Designing a minibinder against a Streptomyces STAS domain

A surface that mixes greasy and polar groups poses a chemical problem: covering its hydrocarbon is favorable, but any polar group buried along the way loses its water and needs a new partner. The site considered here, on a STAS domain-containing protein from Streptomyces, presented such a mixture across its helices and loops. All structures and binding effects below were predicted by computation, and none was measured.

Target sequence: MLHVTDRAGDHVTATLPEDVDLDTTPGLRALGDRMIDEGCRHLTLDASRVAVLDSTGITALIAWYQRLVALDGSLTVTGLSEHLSALLVRLGLHGVITEPDAPVTDPAGGV

Starting binder, an 84-residue chain with three helices: SLEELKEETRRLFLQIADYEDQLLELKQKHPDEPASEEMKEIFEKLEETSKEFARIKRKIGGEDDEDAKYVENIAVNFKNYVFN

The two are predicted to dock like this:
């Protein structure tokens, strides 16, 4: 179930369930599409609980991304595991995901 | 060039995603019916696009490319979803 955790104007933050696949995606898609219909323009999806993301789940993310971009908005996906983030990058979908800022080793701040 | 091939695979995957979305929508409207001619045409495009994606990925990464296998599995899953 897609759970809205914050709503501020046209910004919505929601949490993705553990399974984003063929069985769950139709319901998730309907809720996300409804939020955009109702005025959401900047959607942040917390994916930290996601264990399964199959092609139907990726399709839902792409559909929301394309729709939001067409409305001059944005989609940000946070908290994806490194395995799932790497999958999206290899598929050429880096514009859909936002990796959390990892500690960066640099000469000024790190070791 | 490698960068051109990577750009083409990204374009193809986005196209596949669009076909998937269309099939999901059509199936939801008529969940207990046999596949329409429209659904069959869209699936054929999805299957053809998936083959081209996989061909390019294997050209880059070899016969055992994991992304080629992933996309081919999409076509199998959607064939089962649409026609079964």
């Amino acid at each position: 179930m897609l759970h809205v955790t914050d709503r501020a104007g046209d910004h919505v933050t929601a949490t993705l369930p553990e399974d984003v696949d063929l069985d769950t995606t139709p319901g998730l898609r309907a809720l996300g599409d409804r939020m955009i219909d109702e005025g959401c323009r900047h959607l942040t999806l917390d994916a930290s609980r996601v264990a399964v993301l199959d092609s139907t789940g990726i399709t839902a993310l792409i559909a929301w991304y394309q729709r939001l971009v067409a409305l001059d908005g944005s989609l940000t996906v946070t908290g994806l595991s490194e395995h799932l983030s790497a999958l999206l990058v290899r598929l050429g979908l880096h514009g859909v995901i936002t990796e959390p800022d990892a500690p960066v080793t640099d000469p000024a701040g790190g070791v | 060039s490698l960068e051109e091939l990577k750009e083409e695979t990204r374009r193809l995957f986005l196209q596949i995603a669009d076909y998937e979305d269309q099939l999901l929508e059509l199936k939801q409207k008529h969940p207990d019916e046999p596949a329409s001619e429209e659904m069959k045409e869209i699936f054929e495009k999805l299957e053809e696009t998936s083959k081209e994606f996989a061909r390019i990925k294997r050209k880059i990464g070899g016969e055992d490319d994991e992304d080629a296998k992933y996309v081919e599995n999409i076509a199998v899953n959607f064939k089962n979803y649409v026609f079964n």

Each mutant was made from, and compared with, the best design so far, called the parent. Residues belong to the binder unless marked as the target's.

1. R10->Y/K57->E replaced two positive side chains, in helices 1 and 2, with an aromatic ring and an acid. The starting design had no reliable placement on the target, so neither old residue had assignable contacts. My read on this pair was a probable loss in predicted affinity. The mutant could not be placed either, which left the loss unexplained.

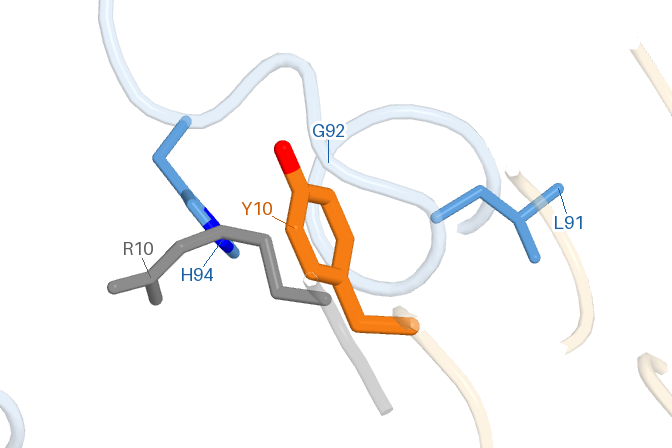
The R10->Y change near target L91, G92 and H94, with the old side chain in gray, the new one in orange and target residues in blue. Only one of the repeated predictions is pictured each time, with dashes for its possible hydrogen bonds; the description keeps to bonds found in a majority of the models.

2. D64->E lengthened a loop acid, with no known partner, by one methylene. The variant was predicted to bind about as well as the parent and was not kept. Its position remained uncertain, though a small effect was reasonable for a change that preserved charge.

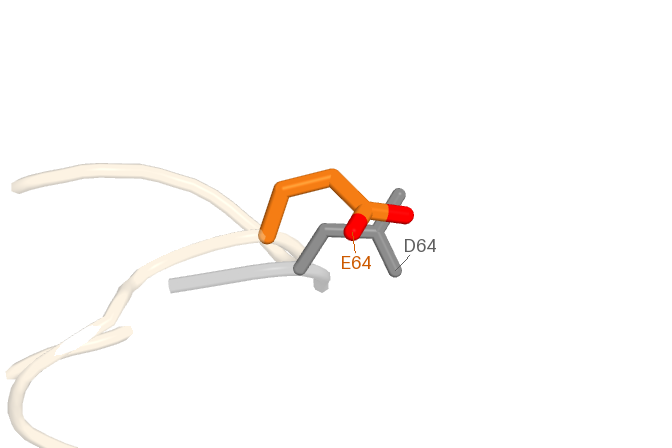
The D64->E change, with no target residue near enough to be drawn.

3. Y81->W exchanged a phenol in helix 3, its contacts unknown, for a larger indole. If tested, this mutant would be expected to come out behind the parent. No dependable binding geometry emerged to suggest why.

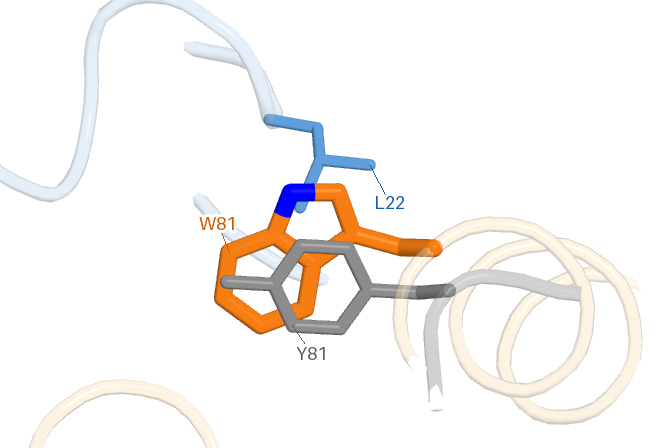
The Y81->W change beside target L22.

4. F13->M/D21->W/D67->W traded a ring for a flexible thioether and two acids for bulky indoles, all at positions without established contacts. The prediction pointed to a probable loss in affinity. With the complex still unresolved, no single change could be blamed.

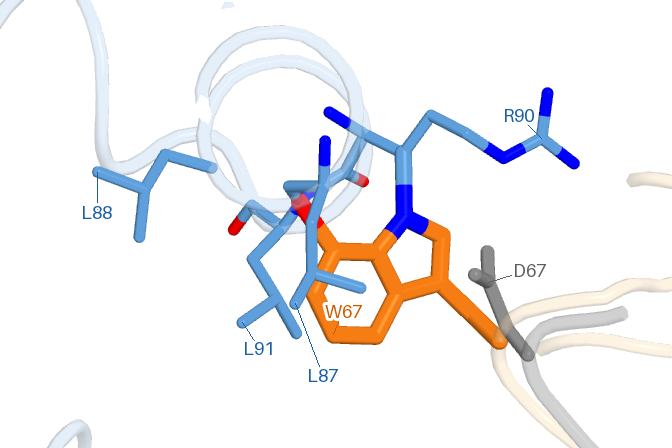
The D67->W change near target L87, L88, R90 and L91.

5. L14->K put a charge in place of a helix 1 leucine whose partners were unknown. The variant was modelled as binding worse. Losing a hydrophobic side chain may have mattered, but there was no trustworthy placement to support that idea.

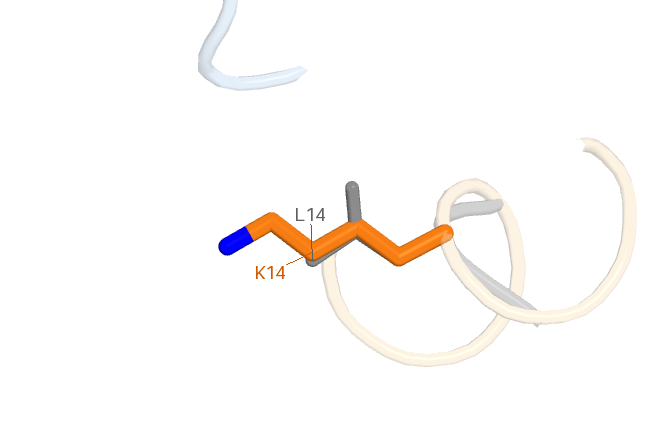
The L14->K change, with the old binder laid onto the new pose and no target residue close enough to be drawn.

6. F13->Y/I74->Y/Y81->Q added a hydroxyl in helix 1, and added one ring and removed another in helix 3. None of the old residues had defined contacts. In a test, this mutant would be expected to trail the parent. It also lacked a settled position, so the cause was unclear.

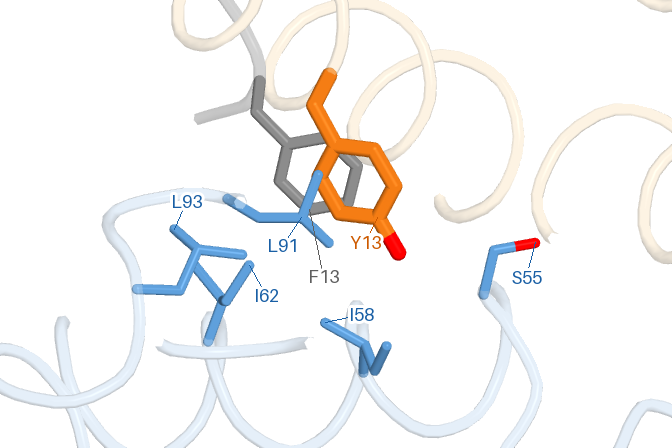
The F13->Y change of the triple mutant, near target S55, I58, I62, L91 and L93.

7. F13->Y added the same hydroxyl alone, again to the starting design with its undefined contacts. I read this one as a probable large gain in predicted affinity, and it became the parent. The binder now took a definite position, with Y13 nestled against target I58, I62, L91 and L93. The ring plausibly covered this aliphatic patch while the hydroxyl favored one orientation, although no hydrogen bond was identified to explain the advantage over phenylalanine. By comparison, one or both helix 3 changes in mutant 6 had evidently outweighed the benefit.

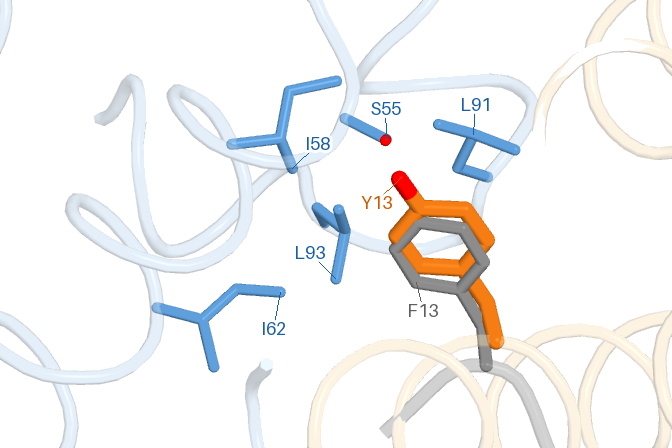
The lone F13->Y change among target S55, I58, I62, L91 and L93.

8. Y13->K/E20->F altered the ring on that patch and a helix 1 glutamate that hydrogen bonded to target S55 and T59. The variant was predicted to bind far worse, and its placement became uncertain. A charge among aliphatic groups and a phenyl ring facing hydroxyls were both likely mismatches, but their costs could not be separated.

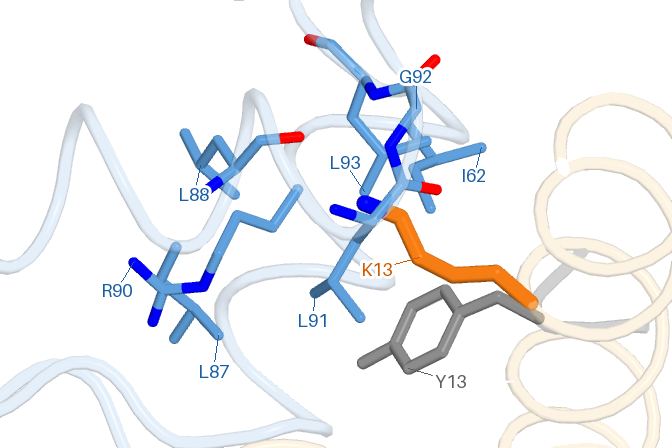
The Y13->K change, laid onto the earlier design's pose, near target I62, L87, L91 and L93.

9. T9->V/D18->N/D64->E changed two helix 1 residues and the loop acid, none in steady contact with the target. If tested, the mutant would be expected to finish level with the parent, which stayed in place. V9 now leaned on target L91, while N18 and E64 made no lasting contact. Either the added packing was worth little here or another change offset it.

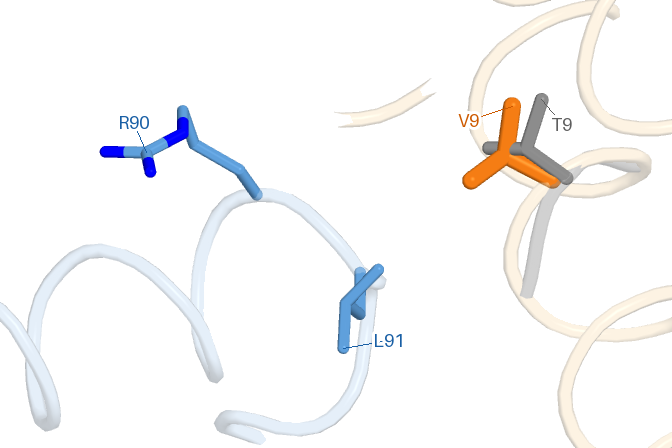
The T9->V change beside target R90 and L91.

10. Y13->I/E20->S/F53->I shrank the ring on the aliphatic patch, the acid bonded to target S55 and T59, and a helix 2 ring that grazed target L91. My read was a probable large loss in computed affinity. No reliable complex remained. Isoleucine may have been too short to cover the patch, and serine too short to reach both hydroxyls, but no change was isolated.

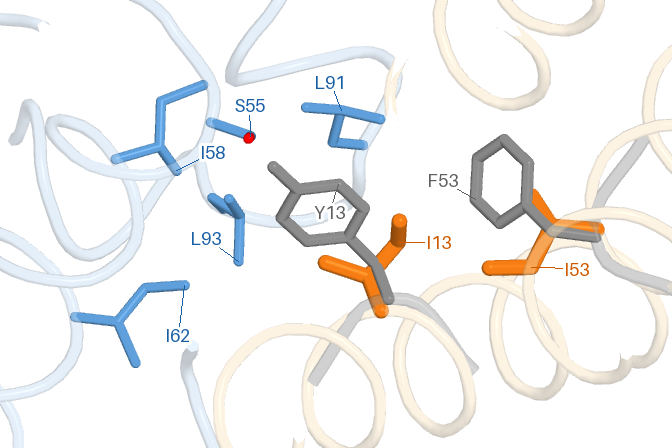
The Y13->I/F53->I changes, laid onto the earlier design's pose, near target S55, I58, I62, L91 and L93.

11. L14->I moved the branch point of a side chain that rested against target I62. The variant was predicted to bind about as well and was set aside. I14 only brushed target Q66 and L93, suggesting that close packing from this position was dispensable.

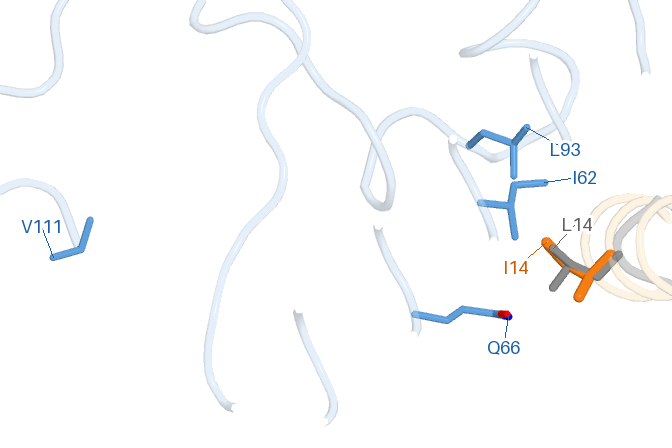
The L14->I change near target I62, Q66, L93 and V111.

12. R10->Q/L14->I/F78->M changed residues lying against target G92, I62 and T56, respectively. In a test, this mutant would be expected to come out ahead, and all three changes were carried forward. Q10 hydrogen bonded to the backbone of target G92, I14 again made only glancing contacts, and M78 in helix 3 had no steady partner. Elsewhere, E20 gained packing and a backbone hydrogen bond with target T56. Glycine leaves its backbone accessible to an amide such as glutamine, so the new hydrogen bonds offered a plausible reason, though the credit belonged to the set.

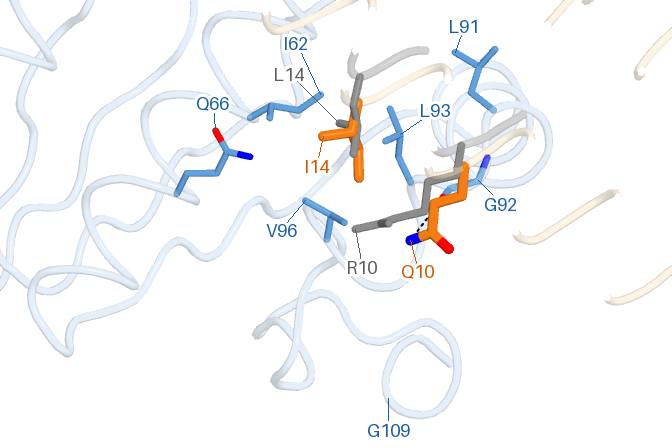
The R10->Q/L14->I changes near target I62, Q66, G92, L93 and V96.

13. I60->V/D64->E trimmed a helix 2 side chain and lengthened the loop acid, neither of which steadily touched the target. The prediction indicated a probable gain in affinity, and this mutant became the parent. Neither new residue held a contact either, so the contacts did not explain the gain.

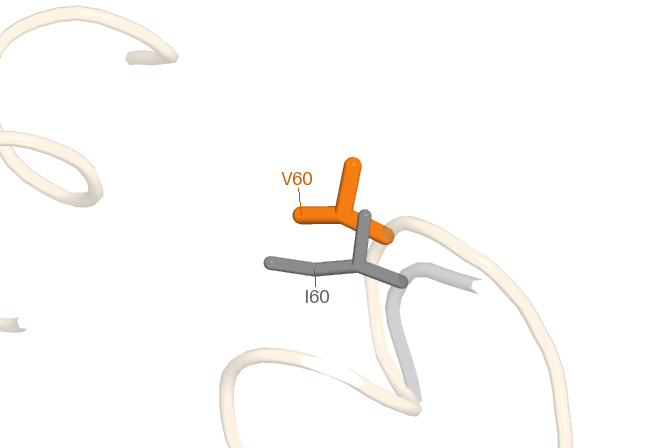
The I60->V change, with no target residue near enough to be drawn.

14. T9->V swapped a hydroxyl for a methyl on a residue that by now grazed target L91. The variant was predicted to bind better and was carried forward. V9 packed against that leucine, probably offering it a better nonpolar match at nearly the same size. The target's C-terminal tail also joined in: L2 and K57 met target V111, and K6 hydrogen bonded to the backbone of target G109. The same change had brought no net gain in mutant 9, so its value seemed to depend on context.

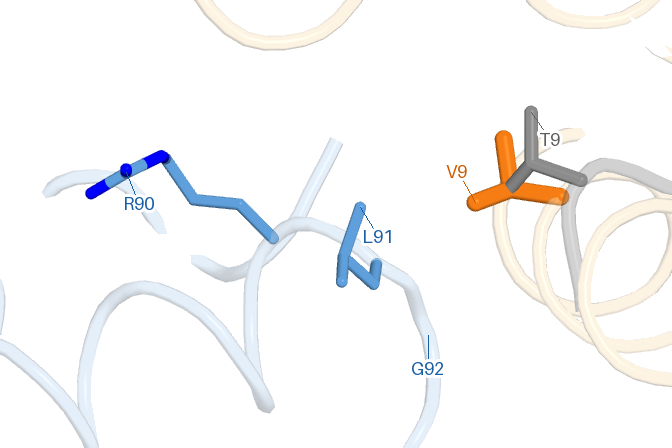
The T9->V change beside target R90, L91 and G92.

15. Q10->F put a ring in place of the amide that bonded to the backbone of target G92 and touched target V96. If tested, this mutant would be expected to fall far behind the parent. F10 lay against target G92 and L93, and I14 reached target I62, but the hydrogen bond vanished along with the new tail contacts of L2, K6 and K57. Hydrophobic bulk apparently could not replace a polar partner for this loop.

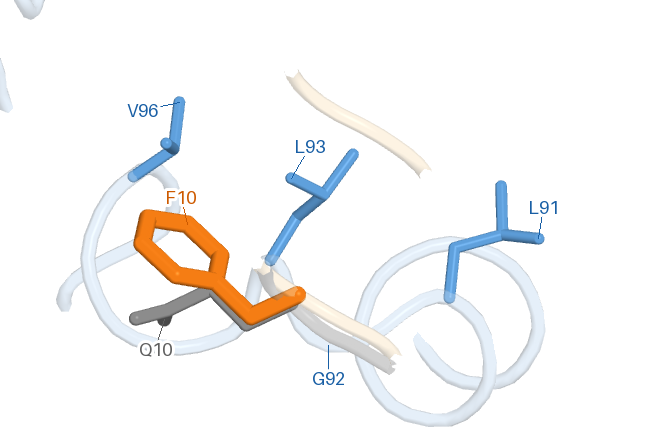
The Q10->F change near target L91, G92, L93 and V96.

16. Q10->S/F53->A shortened the same amide and removed a ring that now packed against target L91. I read this pair as a probable loss in predicted affinity. S10 kept the bond to target G92 but did not reach target V96, A53 had no steady contact, and the same tail contacts disappeared. The hydrogen bond alone seemed insufficient when the surrounding packing was thinned.

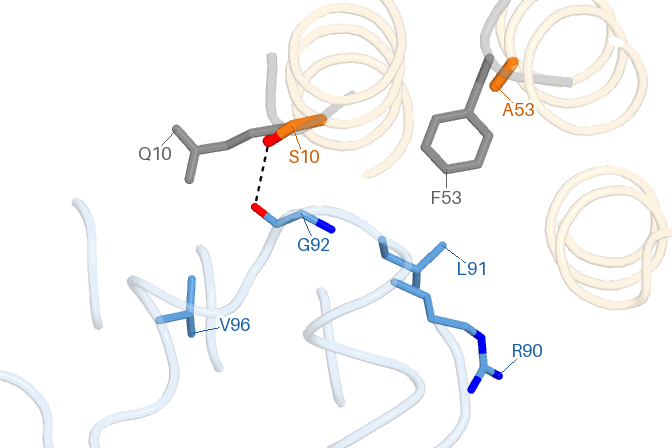
The Q10->S/F53->A changes near target R90, L91, G92 and V96.

17. E20->H replaced the acid that bonded to target S55 and T59 and lay against target T56. The variant was modelled as binding worse. H20 retained the contacts with target S55 and T56 but lost the bond to target T59. A17 also left that threonine, and K6 and K57 lost tail contacts. A carboxylate, with two accepting oxygens, probably bridged the two hydroxyls better than an imidazole could.

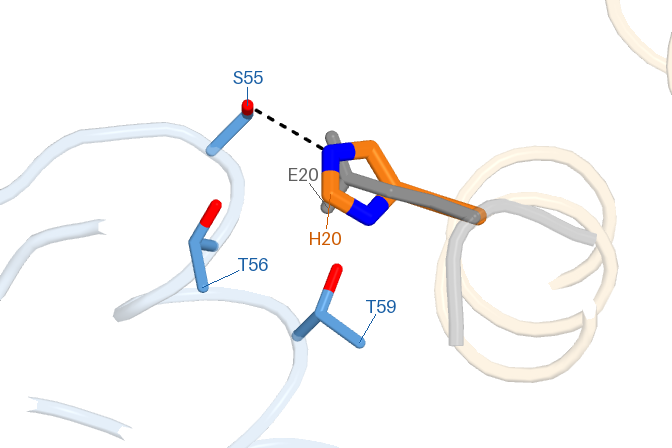
The E20->H change beside target S55, T56 and T59.

18. V9->T/E20->K/V60->I reversed the charge facing those hydroxyls and reverted two valines, which in this parent touched target L91 and V111, respectively. In a test, the mutant would be expected to finish far behind. It could no longer be placed reliably. Lysine's charged amine cannot accept hydrogen bonds, which likely contributed, but the two reversions may have shared the blame.

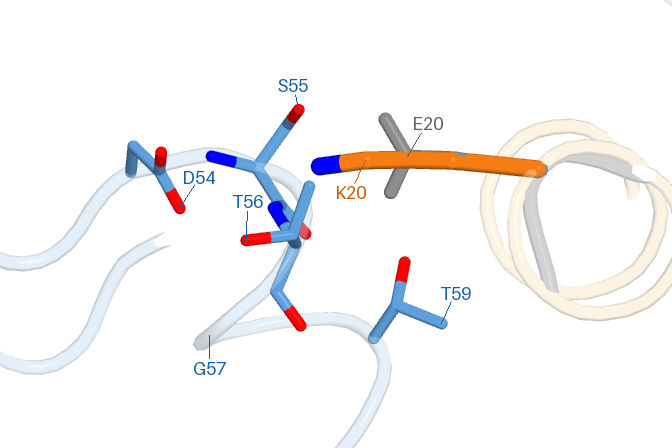
The E20->K change, laid onto the earlier design's pose, near target D54, S55, T56 and T59.

The best design overall was mutant 14, which carried T9->V/R10->Q/F13->Y/L14->I/I60->V/D64->E/F78->M. It had a confidently modelled interface and was predicted to bind far better than the start.

Final sequence: SLEELKEEVQRLYIQIADYEDQLLELKQKHPDEPASEEMKEIFEKLEETSKEFARIKRKVGGEEDEDAKYVENIAVNMKNYVFN

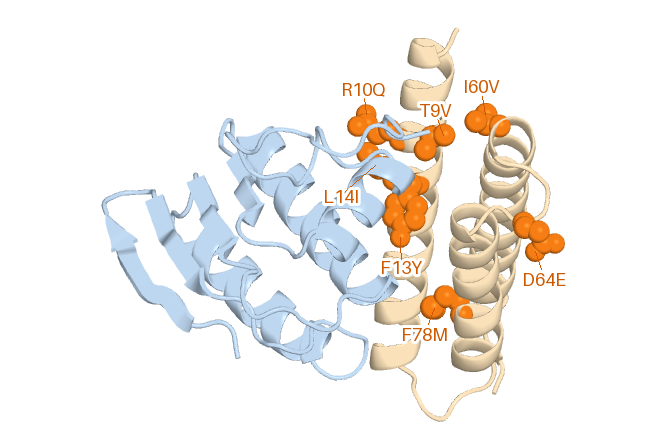
The whole final complex, with the target in pale blue, the binder in pale orange and side chains that differ from the start as orange spheres.

The predictions favored a binder whose first helix matched the target's chemistry stretch by stretch. Tyrosine at 13 covered target I58, I62, L91 and L93, with a small nonpolar valine at 9 beside target L91. Polar residues flanked this core: glutamine at 10 for the backbone of target G92, and glutamate at 20 for target S55 and T59.

The supporting contacts were not tested individually in the placed complex. F53 and Y70 added rings around target L91, while D21 and D67 formed salt bridges with target R29 and R90, respectively. I74 met target S55, Y81 met target L22, and L2, L5, K6, K57 and V60 held the target's tail.

The predictions disfavored phenylalanine at 10, histidine at 20 and, in the starting design, lysine at 14 or tryptophan at 81. They also went against every combination that removed the ring at 13 or 53 or the acid at 20. Overall, they favored nonpolar surface over the target's aliphatic patch and hydrogen-bonding side chains at its edges.